# Variants of a minibinder against archease

The target is the protein archease.

Target sequence: MKTYELIDHTADVGVKAYGKTISEAFENAAKGMFDIITDSSEIENIGQYIIELEAPDLEQLLVDFLSDLLFLNSAKNLVFGFFKVELDEKNNKLAAKIFGEKFNISKHKAGAEIKAVTYHMLEVKNKKPFHVQVLFDI

Starting binder sequence: SKEEERRENARRAIIQGIGNYYRVKKYALLLTLERAMEFTGKLFTKLAEAVKKVENDPELAPLLKEAREVLGKREELEEELKALQ

Predicted starting complex, target first:
């Protein structure tokens, strides 16, 4: 099954990500974002990090989740290759285990630099077929 | 239009700056003091620049209010980061 596809819109790049659940769509959106950042480099998932979030709705949860990942990428020079997302939809909470390593220029390719996760054309479809759509500022 | 594009770019930068202020607080224990202070300096500089570009825009008034509150907290954040070391 296709996990995500890239969106090319004007000067921005984005991801439309699919899943068997909305949580899986979040995971595949994160995978797509890091494939953009690392030009689809292989990533060893040797370090584990925890993200916990609350937000008013699923749309803001998605933006905040990807923005936390982008922050860790920017501030700690980390790249991630595996994501396990749990959503508590009743309380609009997200808990995630994310796995990766430090970026290493001898091992990883530098793809596009993502400056921000945007709200432009943001979509969360929490019904079959489950998917999300997000554009990035590059 | 150029005016609408400028407003949207500034809006995005302001939202990002406010979010990054909270991310510094959230992830402070994962950063060295040096990196936390460096990132803090950059986020406040970028946030202030974005606010200045649209400082009188009535469509952004609620966001600008929040941004100005965050801008006023730089010294408090820096002292908090130093205390964690």
């Amino acid at each position: 099954m296709k996990t995500y596809e890239l969106i090319d819109h004007t000067a921005d790049v984005g991801v439309k990500a699919y899943g068997k659940t909305i949580s899986e769509a979040f995971e595949n959106a994160a995978k797509g974002m890091f494939d953009i950042i690392t030009d689809s480099s292989e990533i060893e998932n040797i370090g584990q990090y925890i993200i916990e979030l609350e937000a008013p709705d699923l749309e803001q949860l998605l933006v905040d989740f990807l923005s936390d990942l982008l922050f860790l990428n920017s501030a700690k020079n980390l790249v991630f290759g595996f994501f396990k997302v749990e959503l508590d939809e009743k309380n609009n909470k997200l808990a995630a285990k994310i796995f990766g390593e430090k970026f290493n220029i001898s091992k990883h390719k530098a793809g596009a630099e993502i400056k921000a996760v945007t709200y432009h054309m943001l979509e969360v479809k929490n019904k079959k077929p489950f998917h999300v759509q997000v554009l990035f500022d590059i | 239009s150029k005016e609408e594009e400028r407003r949207e770019n500034a809006r995005r930068a302001i939202i990002q700056g406010i979010g990054n202020y909270y991310r510094v607080k959230k992830y402070a224990l994962l950063l060295t003091l040096e990196r936390a202070m460096e990132f803090t300096g950059k986020l406040f500089t970028k946030l202030a620049e974005a606010v200045k570009k649209v400082e009188n825009d009535p469509e952004l008034a609620p966001l600008l209010k929040e941004a100005r509150e965050v801008l006023g907290k730089r010294e408090e954040l820096e002292e908090e980061l130093k205390a964690l070391q």

All structures and effects on binding described here are computed predictions, not laboratory measurements.

## 1. Glycine in place of Arg23

The starting design is the first template, the best design so far on which each swap is made. Its Arg23, in helix 1, lies against target Ser67 and Phe71 and forms a salt bridge with target Asp68. Putting glycine here greatly loosens the predicted grip on the target.

The variant cannot be placed reliably on archease. Glycine removes both the charge and the packing surface, and may also weaken the helix.

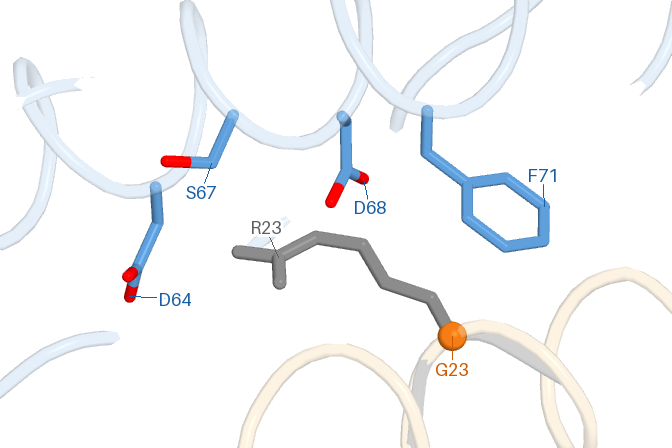
Glycine in place of Arg23, overlaid on the template's pose, with the old side chain gray, the new residue orange and target Asp64, Ser67, Asp68 and Phe71 blue. The close-ups each come from a single predicted structure, whose polar contacts are dashed; the discussion ignores those that don't recur across predictions.

## 2. Lysine in place of Leu30

Binder Leu30, in helix 1, rests against target Lys76 and hydrogen-bonds to it through the backbone. The computed verdict on lysine here is strongly destabilizing for binding.

No dependable bound arrangement emerges. Repulsion between the new positive charge and target Lys76 is a plausible cause.

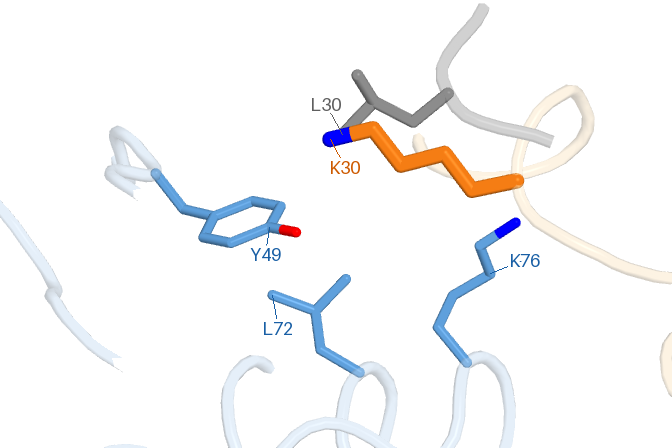
Lysine in place of Leu30, with target Tyr49, Leu72 and Lys76.

## 3. Valine in place of Arg23

Valine replaces the binder arginine that meets target Ser67, Asp68 and Phe71. Modelled binding shows a large loss relative to the template.

The binder's position becomes uncertain. Valine offers some nonpolar surface, but it is short, uncharged and poorly suited to helices, so it probably reproduces little of arginine's role.

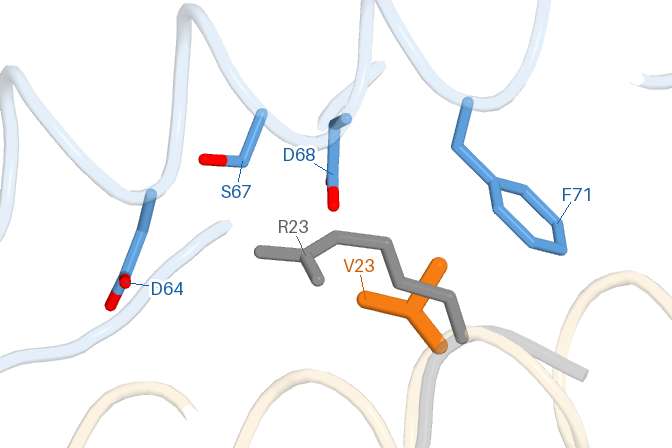
Valine in place of Arg23, with target Asp64, Ser67, Asp68 and Phe71.

## 4. Glutamate in place of Arg12, asparagine in place of Gln16

In binder helix 1, Arg12 touches target Thr118, while Gln16 lies against target Ala116 and hydrogen-bonds to the backbone of target Lys115. Grafting both swaps onto the template greatly improves its predicted grip, and this variant becomes the template.

Glu12 rests on target Tyr119, and Asn16 only grazes Ala116, without the hydrogen bond. These contacts do not readily explain the gain, and neither swap can be credited alone.

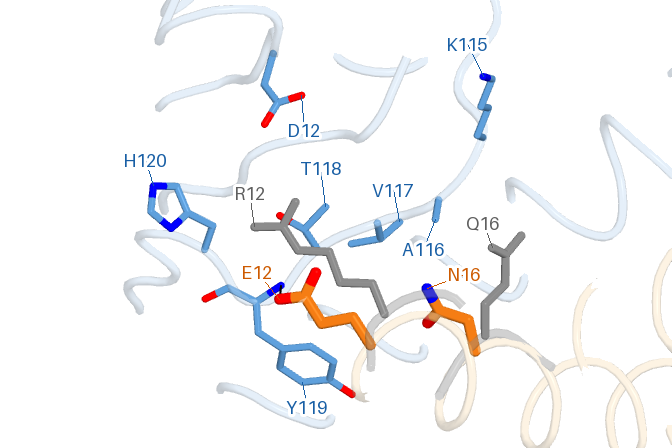
Glutamate in place of Arg12 and asparagine in place of Gln16, with target residues including Lys115, Ala116, Thr118 and Tyr119.

## 5. Methionine in place of Arg23

In the new template, Arg23 forms salt bridges with target Asp64 and Asp68 and lies along Ser67, Asp68 and Phe71. Methionine here is predicted to be strongly destabilizing for binding.

The complex has no well-defined arrangement. Methionine is long and flexible but neutral, which suggests that reach cannot substitute for a positive charge beside these aspartates.

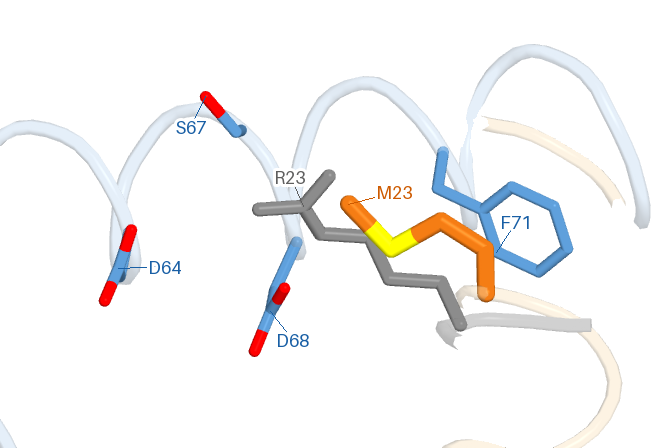
Methionine in place of Arg23, with target Asp64, Ser67, Asp68 and Phe71.

## 6. Glutamine in place of Leu31

Binder Leu31, in the loop after helix 1, sits against target Ala75 and Lys76. For the glutamine variant, computed binding falls far below that of the template.

Gln31 keeps the contact with Lys76 but loses Ala75. A polar amide is probably a poorer partner than leucine for alanine's methyl group.

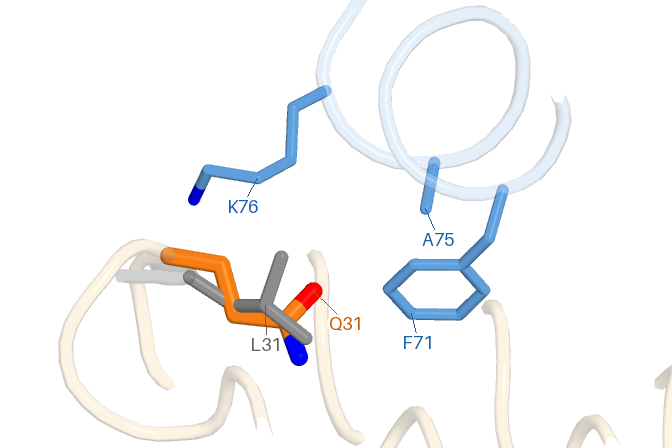
Glutamine in place of Leu31, with target Phe71, Ala75 and Lys76.

## 7. Phenylalanine in place of Leu30

Binder Leu30 meets target Lys76 through packing and a backbone hydrogen bond. Introducing phenylalanine sharply loosens the template's predicted grip.

Phe30 retains both interactions, so the contacts leave the loss unexplained. The rigid ring may fit this site less comfortably than leucine.

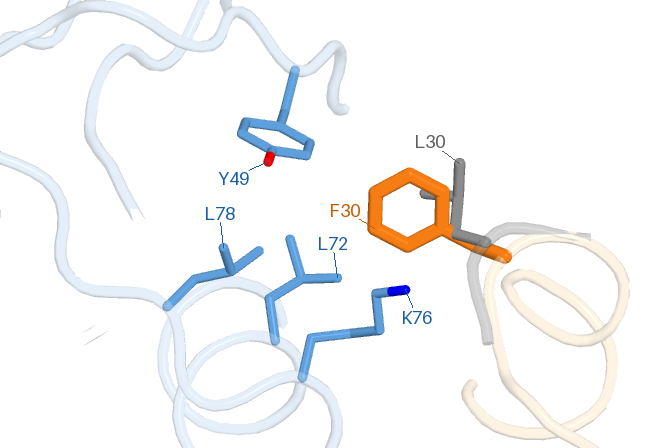
Phenylalanine in place of Leu30, with target Tyr49, Leu72, Lys76 and Leu78.

## 8. Tyrosine in place of Leu30

Tyrosine replaces the same binder leucine beside target Lys76. The modelled verdict is destabilizing for binding.

Tyr30 keeps the packing and backbone hydrogen bond with Lys76 and also reaches target Tyr49. The added contact apparently does not repay the cost of accommodating an aromatic ring.

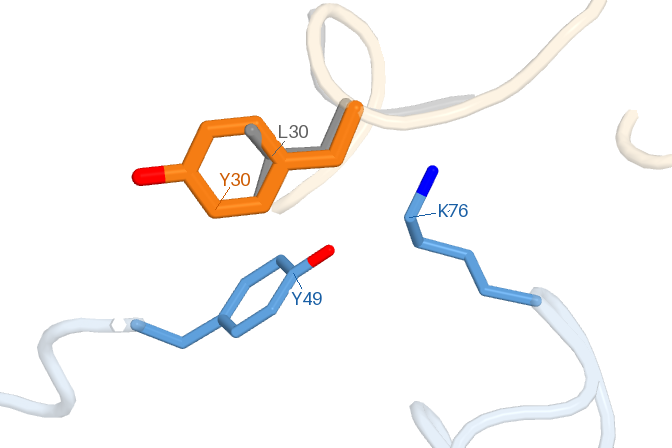
Tyrosine in place of Leu30, with target Tyr49 and Lys76.

## 9. Arginine in place of Glu8

Binder Glu8, early in helix 1, has no consistent contact with the target. With arginine here, predicted binding shows a gain over the template, and the swap is carried forward.

Arg8 only brushes target His120. So marginal a contact hardly accounts for the gain, and a changed balance of charge near binder Glu12 may contribute.

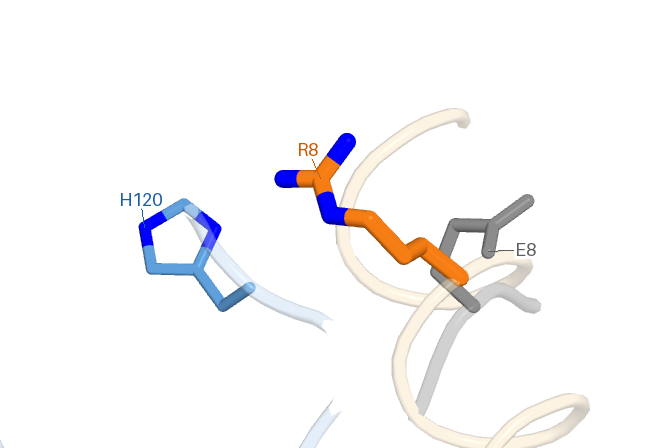
Arginine in place of Glu8, with target His120.

## 10. Serine in place of Glu12, tyrosine in place of Arg23

Binder Glu12 rests on target Tyr119, while Arg23 pairs with target Asp64 and Asp68 and touches Ser67 and Phe71. Together, the swaps greatly weaken the template's expected hold on the target.

The bound position is too uncertain to assign contacts. Losing Arg23 is the likely cause, given the earlier single swaps there, although the effect of Ser12 is not isolated.

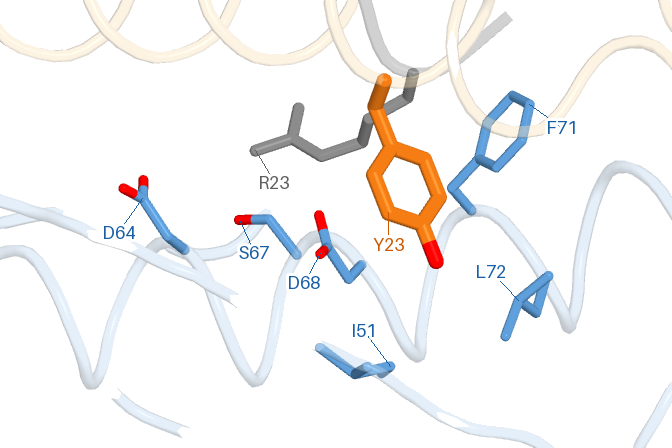
Tyrosine in place of Arg23, with target Ile51, Asp64, Ser67, Asp68, Phe71 and Leu72.

## 11. Phenylalanine in place of Leu30, with Arg8 present

This swap is now made on the template carrying Arg8, where Leu30 still lies against target Lys76. It is predicted to destabilize binding.

Phe30 again preserves the packing and backbone hydrogen bond. A loss on both templates suggests a preference for leucine's shape that the contacts alone do not reveal.

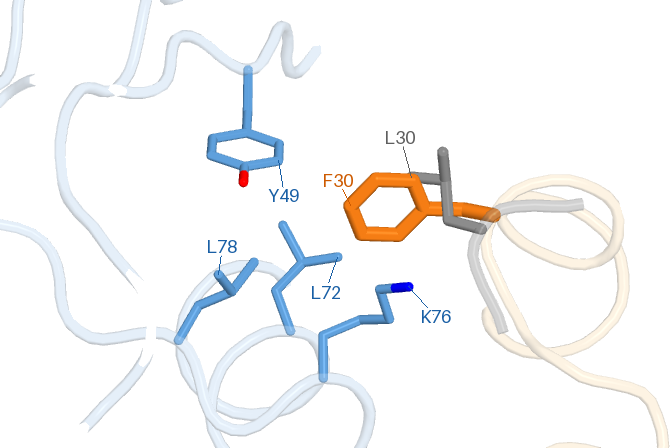
Phenylalanine in place of Leu30, with target Tyr49, Leu72, Lys76 and Leu78.

## 12. Tyrosine in place of Leu30, glutamate in place of Leu31

Both binder leucines touch target Lys76, and Leu31 also covers target Ala75. Computed binding for the double variant shows a large loss against the template.

Tyr30 and Glu31 barely reach Lys76, and the backbone hydrogen bond and Ala75 contact are gone. Glu31 forms no salt bridge despite the nearby lysine. Disrupted packing probably underlies the loss, though each swap's share is unknown.

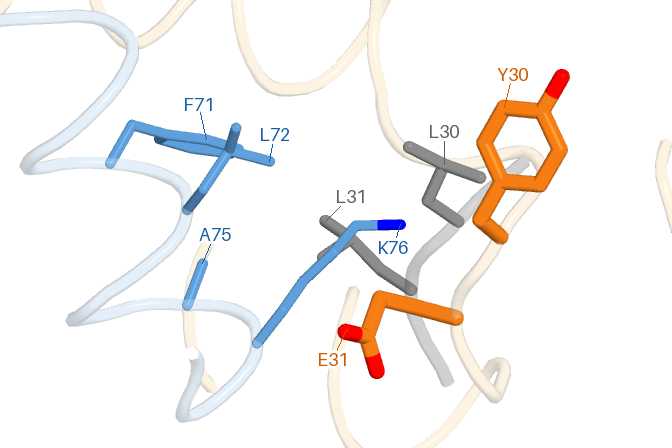
Tyrosine in place of Leu30 and glutamate in place of Leu31, with target Phe71, Leu72, Ala75 and Lys76.

## 13. Glutamate in place of Arg35

Binder Arg35, in helix 2, hydrogen-bonds to the backbone of target Ser74 and Ala75. Grafting glutamate onto the template here greatly improves its predicted grip, and the variant becomes the template.

Glu35 forms a salt bridge with target Lys76. Elsewhere, binder Glu12 and Asn16 settle against target Thr118 and Ala116, respectively, while Leu30 loses its packing with Lys76 and Leu31 loses Ala75. Trading a like charge near Lys76 for an opposite one probably outweighs the lost interactions.

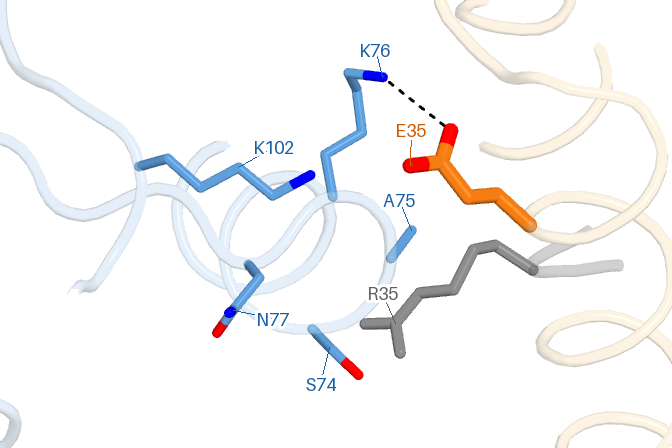
Glutamate in place of Arg35, with target Ser74, Ala75, Lys76, Asn77 and Lys102.

## 14. Tyrosine in place of Phe39

Binder Phe39, in helix 2, covers target Phe71, Ser74 and Ala75. The computed verdict on tyrosine is roughly neutral for binding, and the template keeps phenylalanine.

Tyr39 touches the same residues. Its hydroxyl appears to be tolerated without adding a useful interaction.

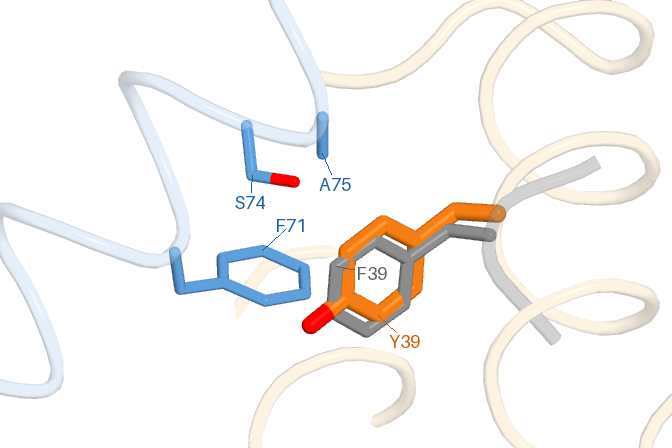
Tyrosine in place of Phe39, with target Phe71, Ser74 and Ala75.

## 15. Leucine in place of Glu78

Binder Glu78, in helix 3, makes no persistent contact with archease. Predicted binding for the leucine variant is about level with the template, which is retained.

Leu78 does not engage the target either, which probably explains why removing the charge matters so little.

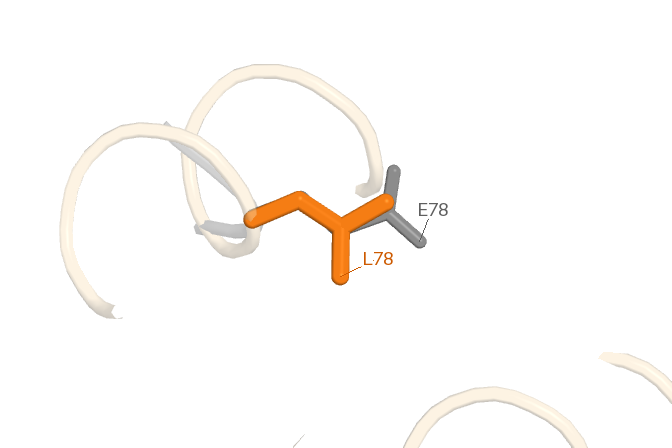
Leucine in place of Glu78, with no target residue near enough to draw.

## 16. Serine in place of Arg23, glutamine in place of Leu30

Binder Arg23 bridges target Asp64 and Asp68 and touches Ser67 and Phe71, while Leu30 makes a backbone hydrogen bond to target Lys76. Making both swaps greatly loosens the template's modelled grip.

Ser23 touches only Phe71, and Gln30 keeps the hydrogen bond. Binder Leu31 gains contact with target Phe71 and binder Glu35 pairs with target Lys102, but binder Glu12 approaches the similarly charged target Asp137. The missing aspartate salt bridges are the likeliest cause, although the swaps are not separated.

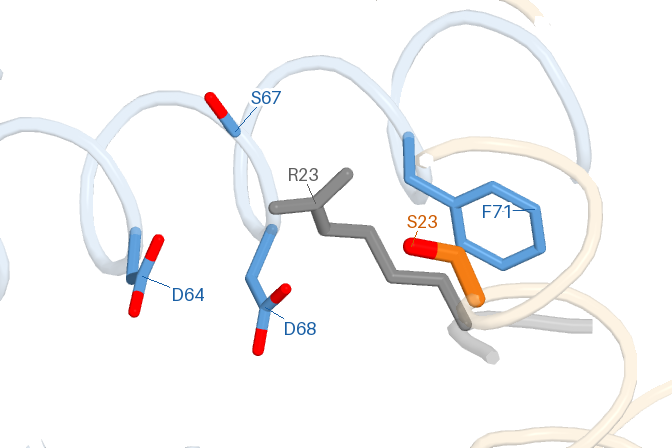
Serine in place of Arg23, with target Asp64, Ser67, Asp68 and Phe71.

## 17. Proline in place of Leu29, glutamine in place of Phe39

Binder Leu29, near the end of helix 1, has no regular target contact, whereas Phe39 lies over target Phe71, Ser74 and Ala75. The pair is predicted to be about neutral for binding and is not carried forward.

Pro29 stays clear of the target. Gln39 keeps the packing and hydrogen-bonds to the backbone and side chain of Ser74. Binder Glu12 gains target Tyr119 and Leu31 gains target Phe71, while Asn16 loses target Ala116. The new bonds may offset a cost of proline in the helix, or both swaps may matter little.

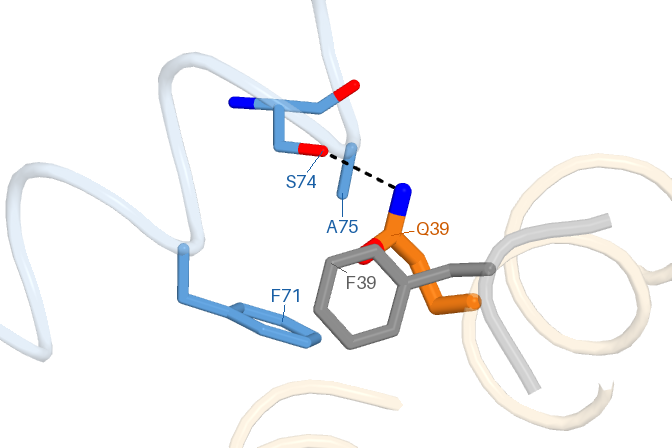
Glutamine in place of Phe39, with target Phe71, Ser74 and Ala75.

## The best design and what archease favors

The best design is the variant from trial 13, which carries Arg8, Glu12, Asn16 and Glu35. It is predicted to bind far better than the start, and its interface is modelled with confidence.

Final binder sequence: SKEEERRRNAREAIINGIGNYYRVKKYALLLTLEEAMEFTGKLFTKLAEAVKKVENDPELAPLLKEAREVLGKREELEEELKALQ

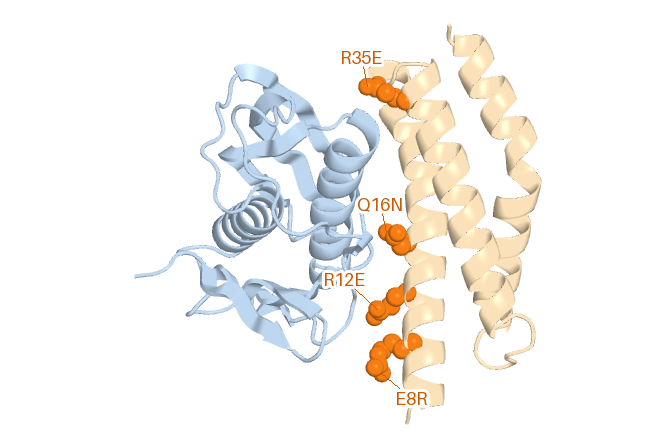
The final complex, with the target pale blue, the binder pale orange and the side chains that differ from the start as orange spheres.

The predictions favor a binder that matches the charges along the target helix from Asp64 to Lys76. At the acidic end, they favor arginine at binder position 23, which pairs with target Asp64 and Asp68 while lying against Phe71. At the other end, they favor glutamate over arginine at position 35, opposite target Lys76. Binder Val24 and Tyr27 add packing around target Phe71, Lys26 and Tyr27 engage target Asp68, and Ile15 meets target Tyr119, although no trial varies these positions.

Leucine is preferred at binder positions 30 and 31. Arginine is favored at position 8, as is the combination of Glu12 and Asn16, for less evident reasons. Position 39 accepts phenylalanine or tyrosine, and glutamine at least alongside Pro29. The predictions argue against neutral replacements for Arg23, lysine or aromatic rings at position 30, and polar side chains at position 31.